Substitutions in a nanobody against UPF0235 protein A3K68_02990

The target is UPF0235 protein A3K68_02990, from Euryarchaeota.

Target sequence: MAGPIVREVEGHLVLEVVVAPGAARTEVRGEDPWRRALRIRVAAPARAGEANAELVRFLAERLRVPPSSVRIVSGARSNRKRVVLLDVPRDAVERALGTWRT

Starting nanobody, numbered sequentially rather than by an antibody scheme: QVQLVESGGGLVQPGGSLRLSCAASGFIFSISNFAWFRQAPGKEREGVSWLEPFEGRTTYVDSVKDRFTISRHNANNTVYLQMNMLKPEDTAIYYCAASDSYFGGGLRENVQYWGQGTQVTVSS

The two are predicted to dock like this:
């Protein structure tokens, strides 16, 4: 993965994600360098609440944090989402999400 | 504990202006989503405006667009609603709303915290 997938914005660790719903399994699909975002397919229908819940579950599991540490703060109704990560070191995020397998 | 306290409501003539304030505590204010909802007599509470954190999007229902402005001031943990060119149909109790996560741009069932409301009356 070229360049950082997570950035610090106003003192908070922020991950940009482009989400595709309706997948057979939830997985990271690589980086979108133009949008500076991580592509993630989610195993949930295209309904925004279900896709958002699955995204939170997946990230919390991969980062080994409670779901409350993963907060979608922007873009809940679009495929591009901004996610704040609480109480997670930057390098742990980069290691966990740099693998393309669950 | 989380608290939202609205102020700034009142009686105003049509065409007038009011600025509502919402003092917030018990949150990580800088990363929280905020909204204003309103409830006119005999109607359901409806979303008016939404504010995402950081340099995030502000959103308005069409009926208030270009008349109302939502904003935040991080240093005093306060969200504002500037209401200009007020009309009798803007008469309602206005509620500050907040969530730790994005709450779906107007879906009141996604609101995590509510204020007690402040009355705005626009009399002809």
């Amino acid at each position: 993965m070229a360049g950082p997938i997570v950035r610090e914005v106003e003192g908070h660790l922020v991950l940009e994600v482009v989400v595709a719903p309706g997948a057979a399994r939830t997985e990271v699909r690589g980086e979108d360098p133009w949008r500076r975002a991580l592509r993630i397919r989610v195993a949930a229908p295209a309904r925004a609440g279900e896709a958002n819940a699955e995204l939170v579950r997946f990230l919390a599991e991969r980062l080994r944090v409670p779901p409350s540490s993963v907060r979608i703060v922007s873009g809940a109704r679009s495929n591009r989402k901004r996610v704040v990560l609480l109480d997670v070191p930057r390098d742990a995020v980069e290691r966990a999400l740099g693998t393309w397998r669950t | 504990q989380v608290q939202l306290v609205e102020s700034g409501g009142g009686l105003v003539q049509p065409g007038g202006s009011l600025r509502l304030s919402c003092a917030a505590s018990g949150f990580i204010f800088s990363i929280s989503n905020f909204a204003w909802f309103r409830q006119a007599p005999g109607k359901e509470r409806e979303g008016v405006s939404w504010l995402e954190p950081f340099e995030g999007r502000t959103t308005y229902v069409d009926s208030v667009k270009d008349r109302f402005t939502i904003s935040r001031h991080n240093a005093n943990n306060t969200v504002y609603l500037q209401m200009n060119m007020l009309k009798p149909e803007d008469t309602a109790i206005y509620y500050c709303a907040a969530s730790d996560s994005y709450f779906g741009g107007g879906l009141r069932e996604n609101v995590q915290y509510w204020g007690q409301g402040t009355q705005v009356t626009v009399s002809s």

All structures and binding effects here are computed, and experiments might show something different.

The first step is E52K, in the binder's CDR2, where Glu52 hydrogen-bonds to target Ser74. The result is a predicted looser binder than the starting design, which remains the running best. The variant cannot be placed reliably on the target. Lysine cannot accept a hydrogen bond as glutamate does, and the reversed charge may also matter.

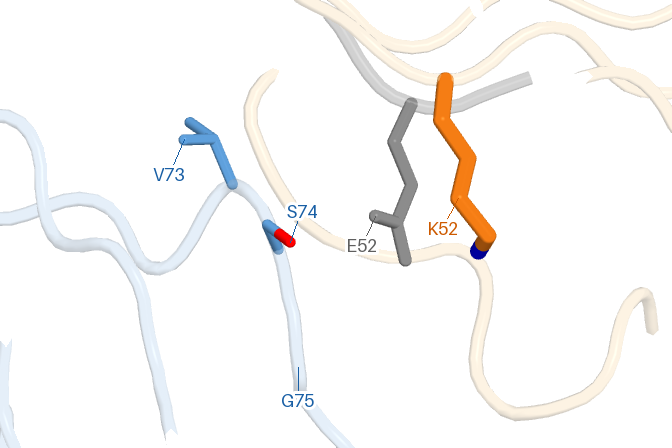
E52K beside target Val73, Ser74 and Gly75, with the old side chain gray, the new one orange and target residues blue. Throughout, dashed lines are the polar contacts of just the one model drawn; a bond that most other predictions lack is treated as absent in the text.

Next come F54W and Y102W together. Binder Phe54 lies against target strand residues including Val9, Val14 and Val84, while Tyr102, in CDR3, touches target Val73 and Ala76 and pairs backbones with Ile72. Judged against the running best, the pair confers diminished predicted binding. No dependable pose emerges, and either larger ring could be responsible.

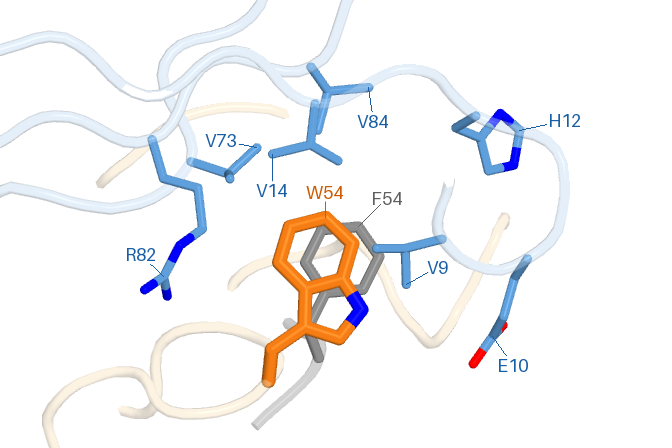
F54W among target Val9, Val14, Val73 and Val84.

I28F changes a CDR1 isoleucine that grazes target His12 and Leu86. Calculations indicate that it disfavors complex formation. The binding position becomes uncertain, perhaps because a rigid ring fits this edge poorly.

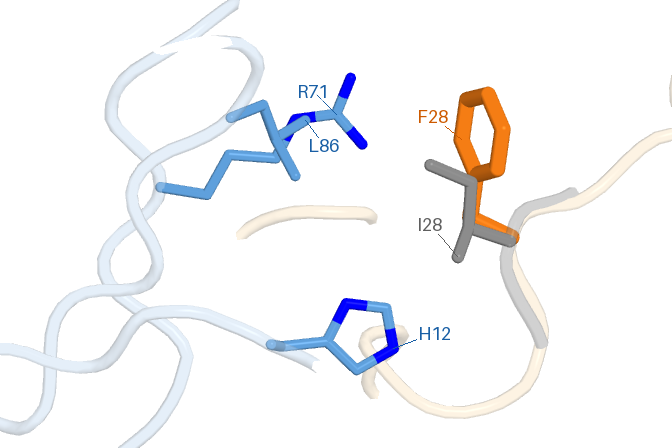
I28F, laid onto the earlier pose, near target His12 and Leu86.

In CDR3, Ser101 lightly touches target Arg71 and Ile72. Introduce S101I and you get no real shift in predicted binding, so serine stays. Isoleucine only brushes Ile72, apparently burying little extra surface.

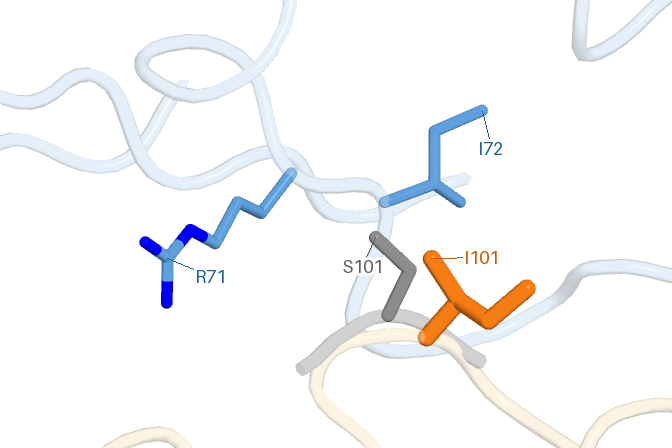
S101I beside target Arg71 and Ile72.

I31V shortens a CDR1 side chain resting against target His12, Val84 and Leu86. It is predicted to be affinity-neutral and is not kept. Valine loses Leu86 but retains the others, which seems sufficient, while binder Ser30 moves its hydrogen bond from target His12 to Glu10.

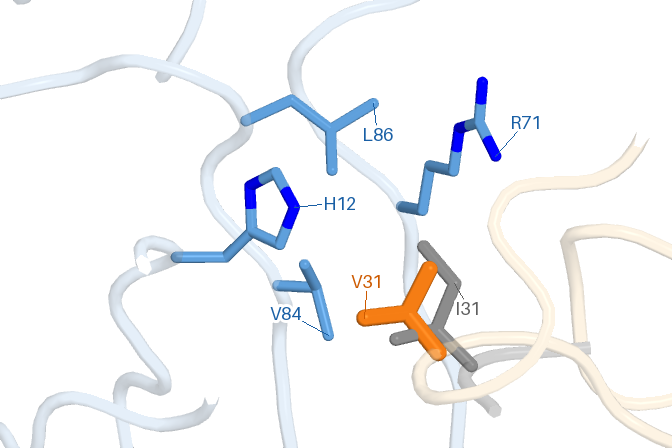
I31V near target His12, Val84 and Leu86.

G104Y adds a side chain in CDR3, where glycine makes no lasting contact. Following this substitution, the modelled complex is more stable, and the variant becomes the running best. Tyrosine lies against target Ala48 and Gly49 and hydrogen-bonds to Asn52. Such small residues probably leave room for a ring to reach the start of the helix. Binder Glu52 and Arg57 also gain hydrogen bonds to the target backbone around Ala76.

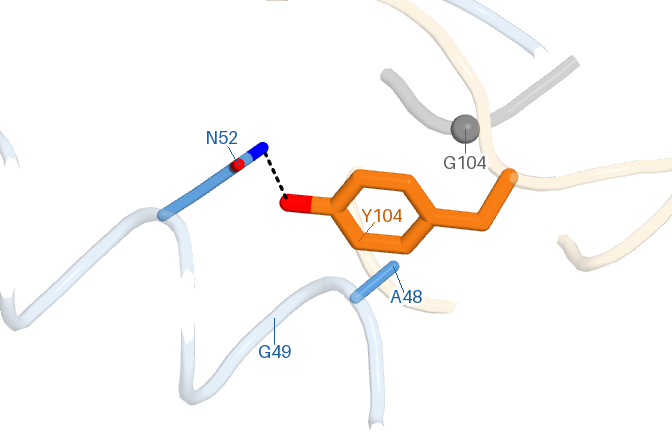
G104Y beside target Ala48, Gly49 and Asn52.

The next step combines N33V and F103N. Binder Asn33 hydrogen-bonds to the backbone of target Val73, and Phe103 just reaches target Ala76. The resulting binder is predicted to be tighter than the running best, and both substitutions carry forward. Val33 only grazes Val73, but Asn103 touches target Val56, hydrogen-bonds to the backbone of Val70 and Ile72, and pairs its own backbone with Ala53. Its amide plausibly suits the exposed strand edge, though this step cannot divide the credit.

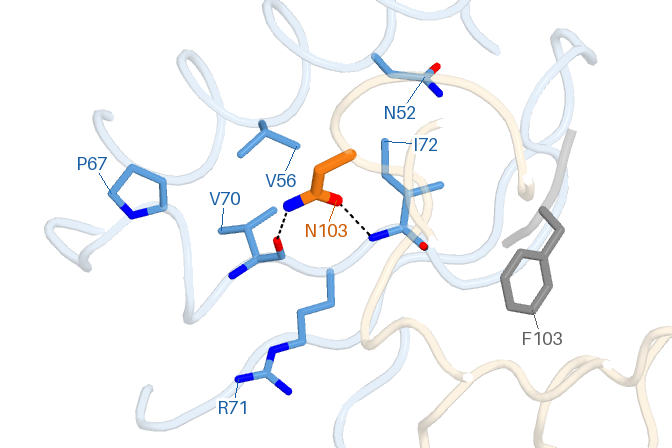
F103N, with the old binder laid onto the new pose, near target Asn52, Val56, Val70 and Ile72.

F54Y adds a hydroxyl to the binder ring that now covers target Val9, Glu10, His12, Val14, Val73 and Val84. Against the running best, it confers weaker predicted binding. Tyrosine reaches Arg82 but loses Glu10, His12 and Val73, suggesting that a polar tip sits awkwardly on this valine-rich patch.

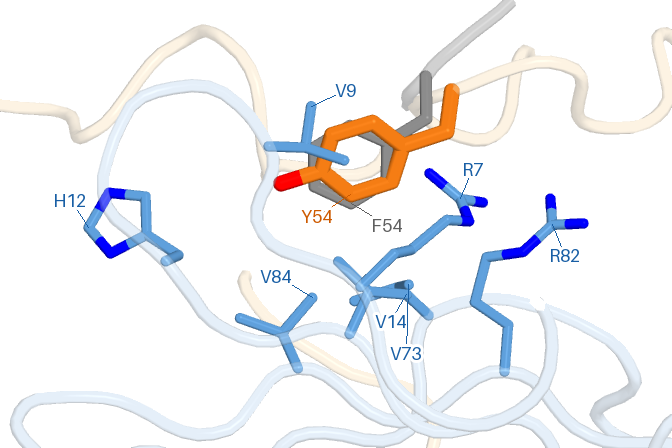
F54Y among target Val9, Val14, Val73, Arg82 and Val84.

I31V now returns alongside Y102I. Binder Ile31 touches target His12, Val84 and Leu86, while Tyr102 lies along target Ile72 to Ala76, with backbone hydrogen bonds to Asn52 and Ile72. Calculations indicate that the pair disfavors binding. Val31 retains only Val84, whereas Ile102 keeps the tyrosine's partners. The earlier neutrality of I31V casts suspicion on losing the ring, but the background has changed, so the cause is unsettled.

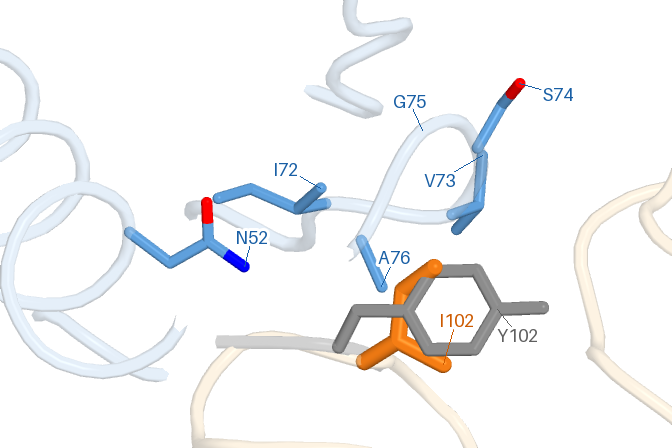
Y102I beside target Asn52, Ile72, Val73 and Ala76.

N103F replaces the binder asparagine that bonds to target Ala53, Val70 and Ile72, leaving Val33 in place. Make this substitution and you get a predicted decline in binding. Phenylalanine merely skims target Gly49, Asn52 and Ala53, and binder Tyr102 loses its bond to Asn52. This isolates Asn103 as a contributor, probably because its amide can satisfy backbone groups that a ring cannot.

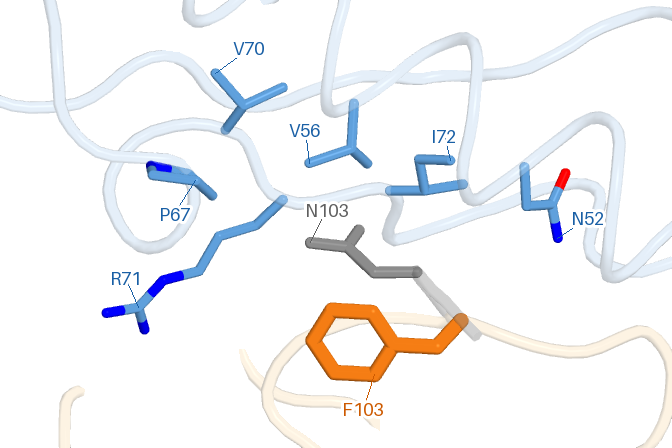
N103F near target Asn52, Val56, Val70 and Ile72.

F54D puts a carboxylate where the binder's ring covers the target's valines. The change is predicted to reduce affinity. Aspartate forms salt bridges with target Arg7 and Arg82 but leaves the valines, so exposed charge pairs apparently cannot repay the lost hydrophobic burial.

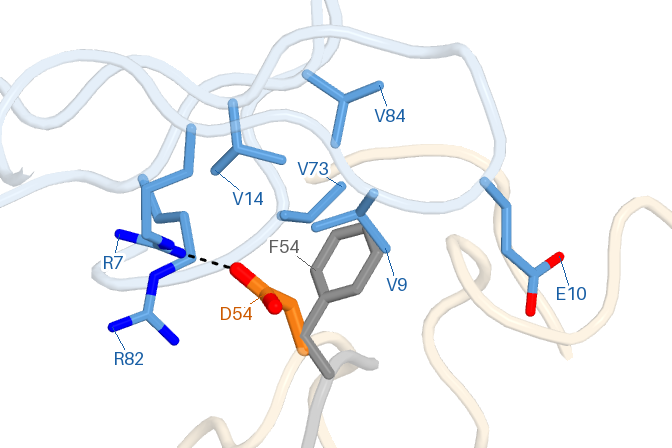
F54D near target Arg7, Val9, Val14, Arg82 and Val84.

Y102R replaces the binder ring lying along target Ile72 to Ala76. Afterward, the modelled complex is far less stable. There is no trustworthy pose to inspect, but a flexible, charged chain may cover this strand poorly, especially with target Arg71 nearby.

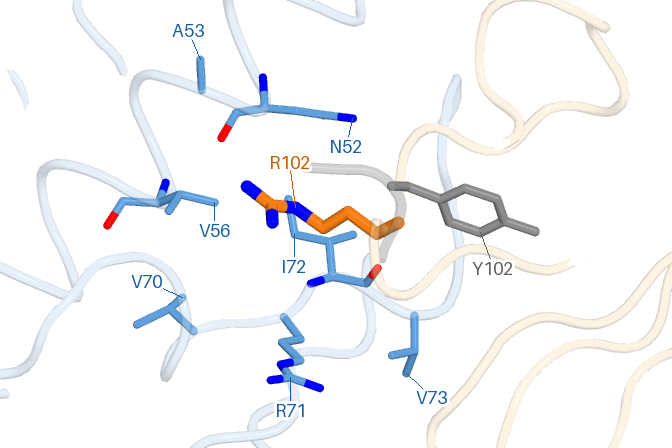
Y102R, laid onto the earlier pose, near target Asn52, Arg71, Ile72 and Val73.

With G106R, the residue replaced is a CDR3 glycine in slight contact with target Ala76 and Arg77. The result is a predicted looser binder than the running best. The new arginine presses against Arg77, which loses its salt bridge to binder Glu109. Repulsion between like charges is the likely cause.

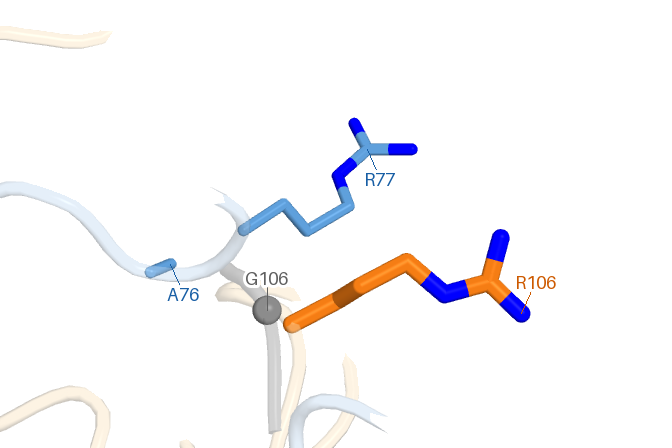
G106R beside target Ala76 and Arg77.

S101K changes the binder serine that now rests against target Arg71. Judged against the running best, it confers greatly diminished predicted binding. Lysine makes only glancing contact with Arg71 and Ile72. Since isoleucine was tolerated earlier, positive charge beside Arg71 is a likelier problem than size.

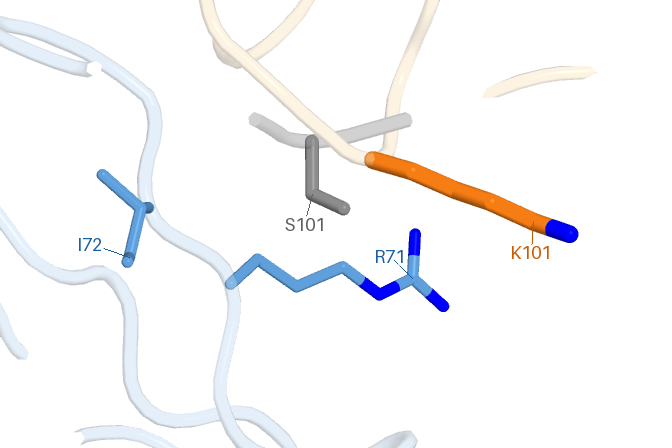
S101K beside target Arg71 and Ile72.

S30R and N103D arrive together. Binder Ser30 hydrogen-bonds to target His12, and Asn103 to the backbone of target Ala53, Val70 and Ile72. Calculations indicate that the pair strongly disfavors complex formation, and no reliable arrangement is found. Aspartate cannot donate hydrogen bonds as the amide does, and arginine may crowd His12, but their effects cannot be separated.

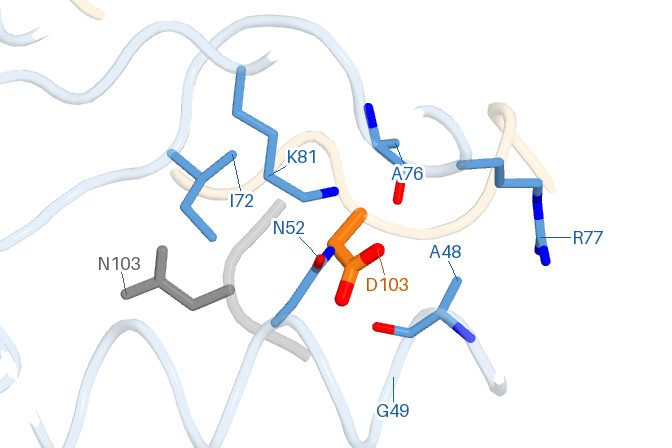
N103D, laid onto the earlier pose, near target Gly49, Asn52 and Ile72.

Binder Ile31 touches target His12, Val84 and Leu86, and binder Glu52 hydrogen-bonds to target Ser74. Introduce I31N with E52L and you get a steep decline in predicted binding. The pose is again unresolved. One substitution puts a polar group on a largely hydrophobic patch and the other removes a polar partner, so either or both may matter.

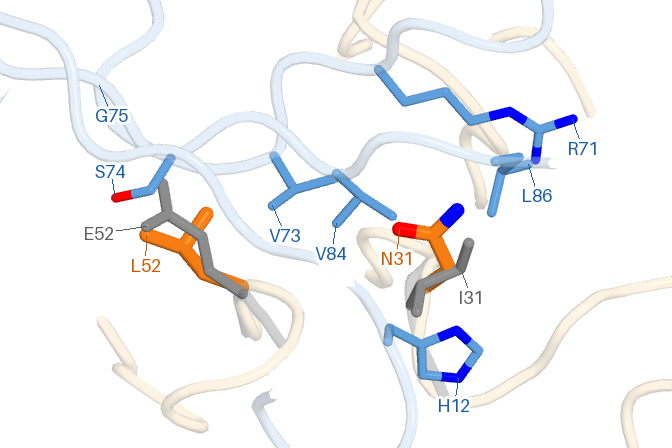
I31N and E52L, laid onto the earlier pose, near target His12, Ser74, Val84 and Leu86.

S99K alters a CDR3 serine with no persistent target contact. The change is predicted to enhance affinity, and it is kept. Lysine makes no persistent contact either, while binder Ile28 gains target Leu86 and binder Glu52 lets go of target Ser74. These contacts do not explain the gain, which might arise indirectly through loop shape.

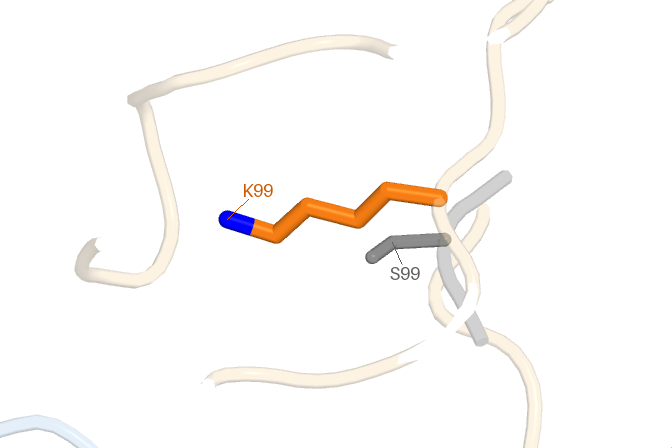
S99K, with no target residue close enough to be drawn.

The best design overall carries N33V, S99K, F103N and G104Y. It is predicted to bind far better than the start, with a confidently modelled interface.

Final sequence: QVQLVESGGGLVQPGGSLRLSCAASGFIFSISVFAWFRQAPGKEREGVSWLEPFEGRTTYVDSVKDRFTISRHNANNTVYLQMNMLKPEDTAIYYCAAKDSYNYGGLRENVQYWGQGTQVTVSS

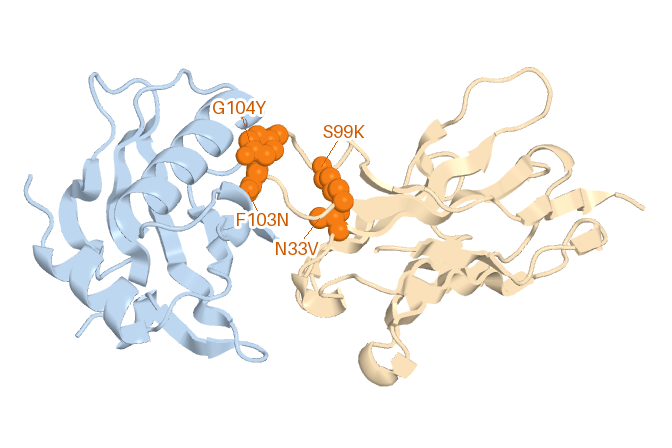
The final complex, with the target pale blue, the binder pale orange and side chains that differ from the start as orange spheres.

The predictions favor a binder whose CDR3 follows the target strand from Val70 to Val73 and reaches the neighboring helix. Binder Asp100 supplies a negative charge for target Arg71, though it was never varied. Position 101 does best uncharged, Tyr102 pairs backbones with target Ile72 while covering Val73, Asn103 offers an amide to the strand edge, and Tyr104 places a ring against the helix, finally at Ala53. Lysine is favored at 99, for unclear reasons.

On the target's hydrophobic face, the predictions favor phenylalanine at binder position 54, over Val9, Val73 and Val84, with aliphatic side chains at 28 and 31 for target Leu86 and Val84. Glutamate remains preferred at 52, although its Ser74 bond appears dispensable. The predictions argue against positive charge at binder positions 101, 102 and 106, near target Arg71 and Arg77, against polar replacements for Phe54, and against an aromatic ring at 28 or 103.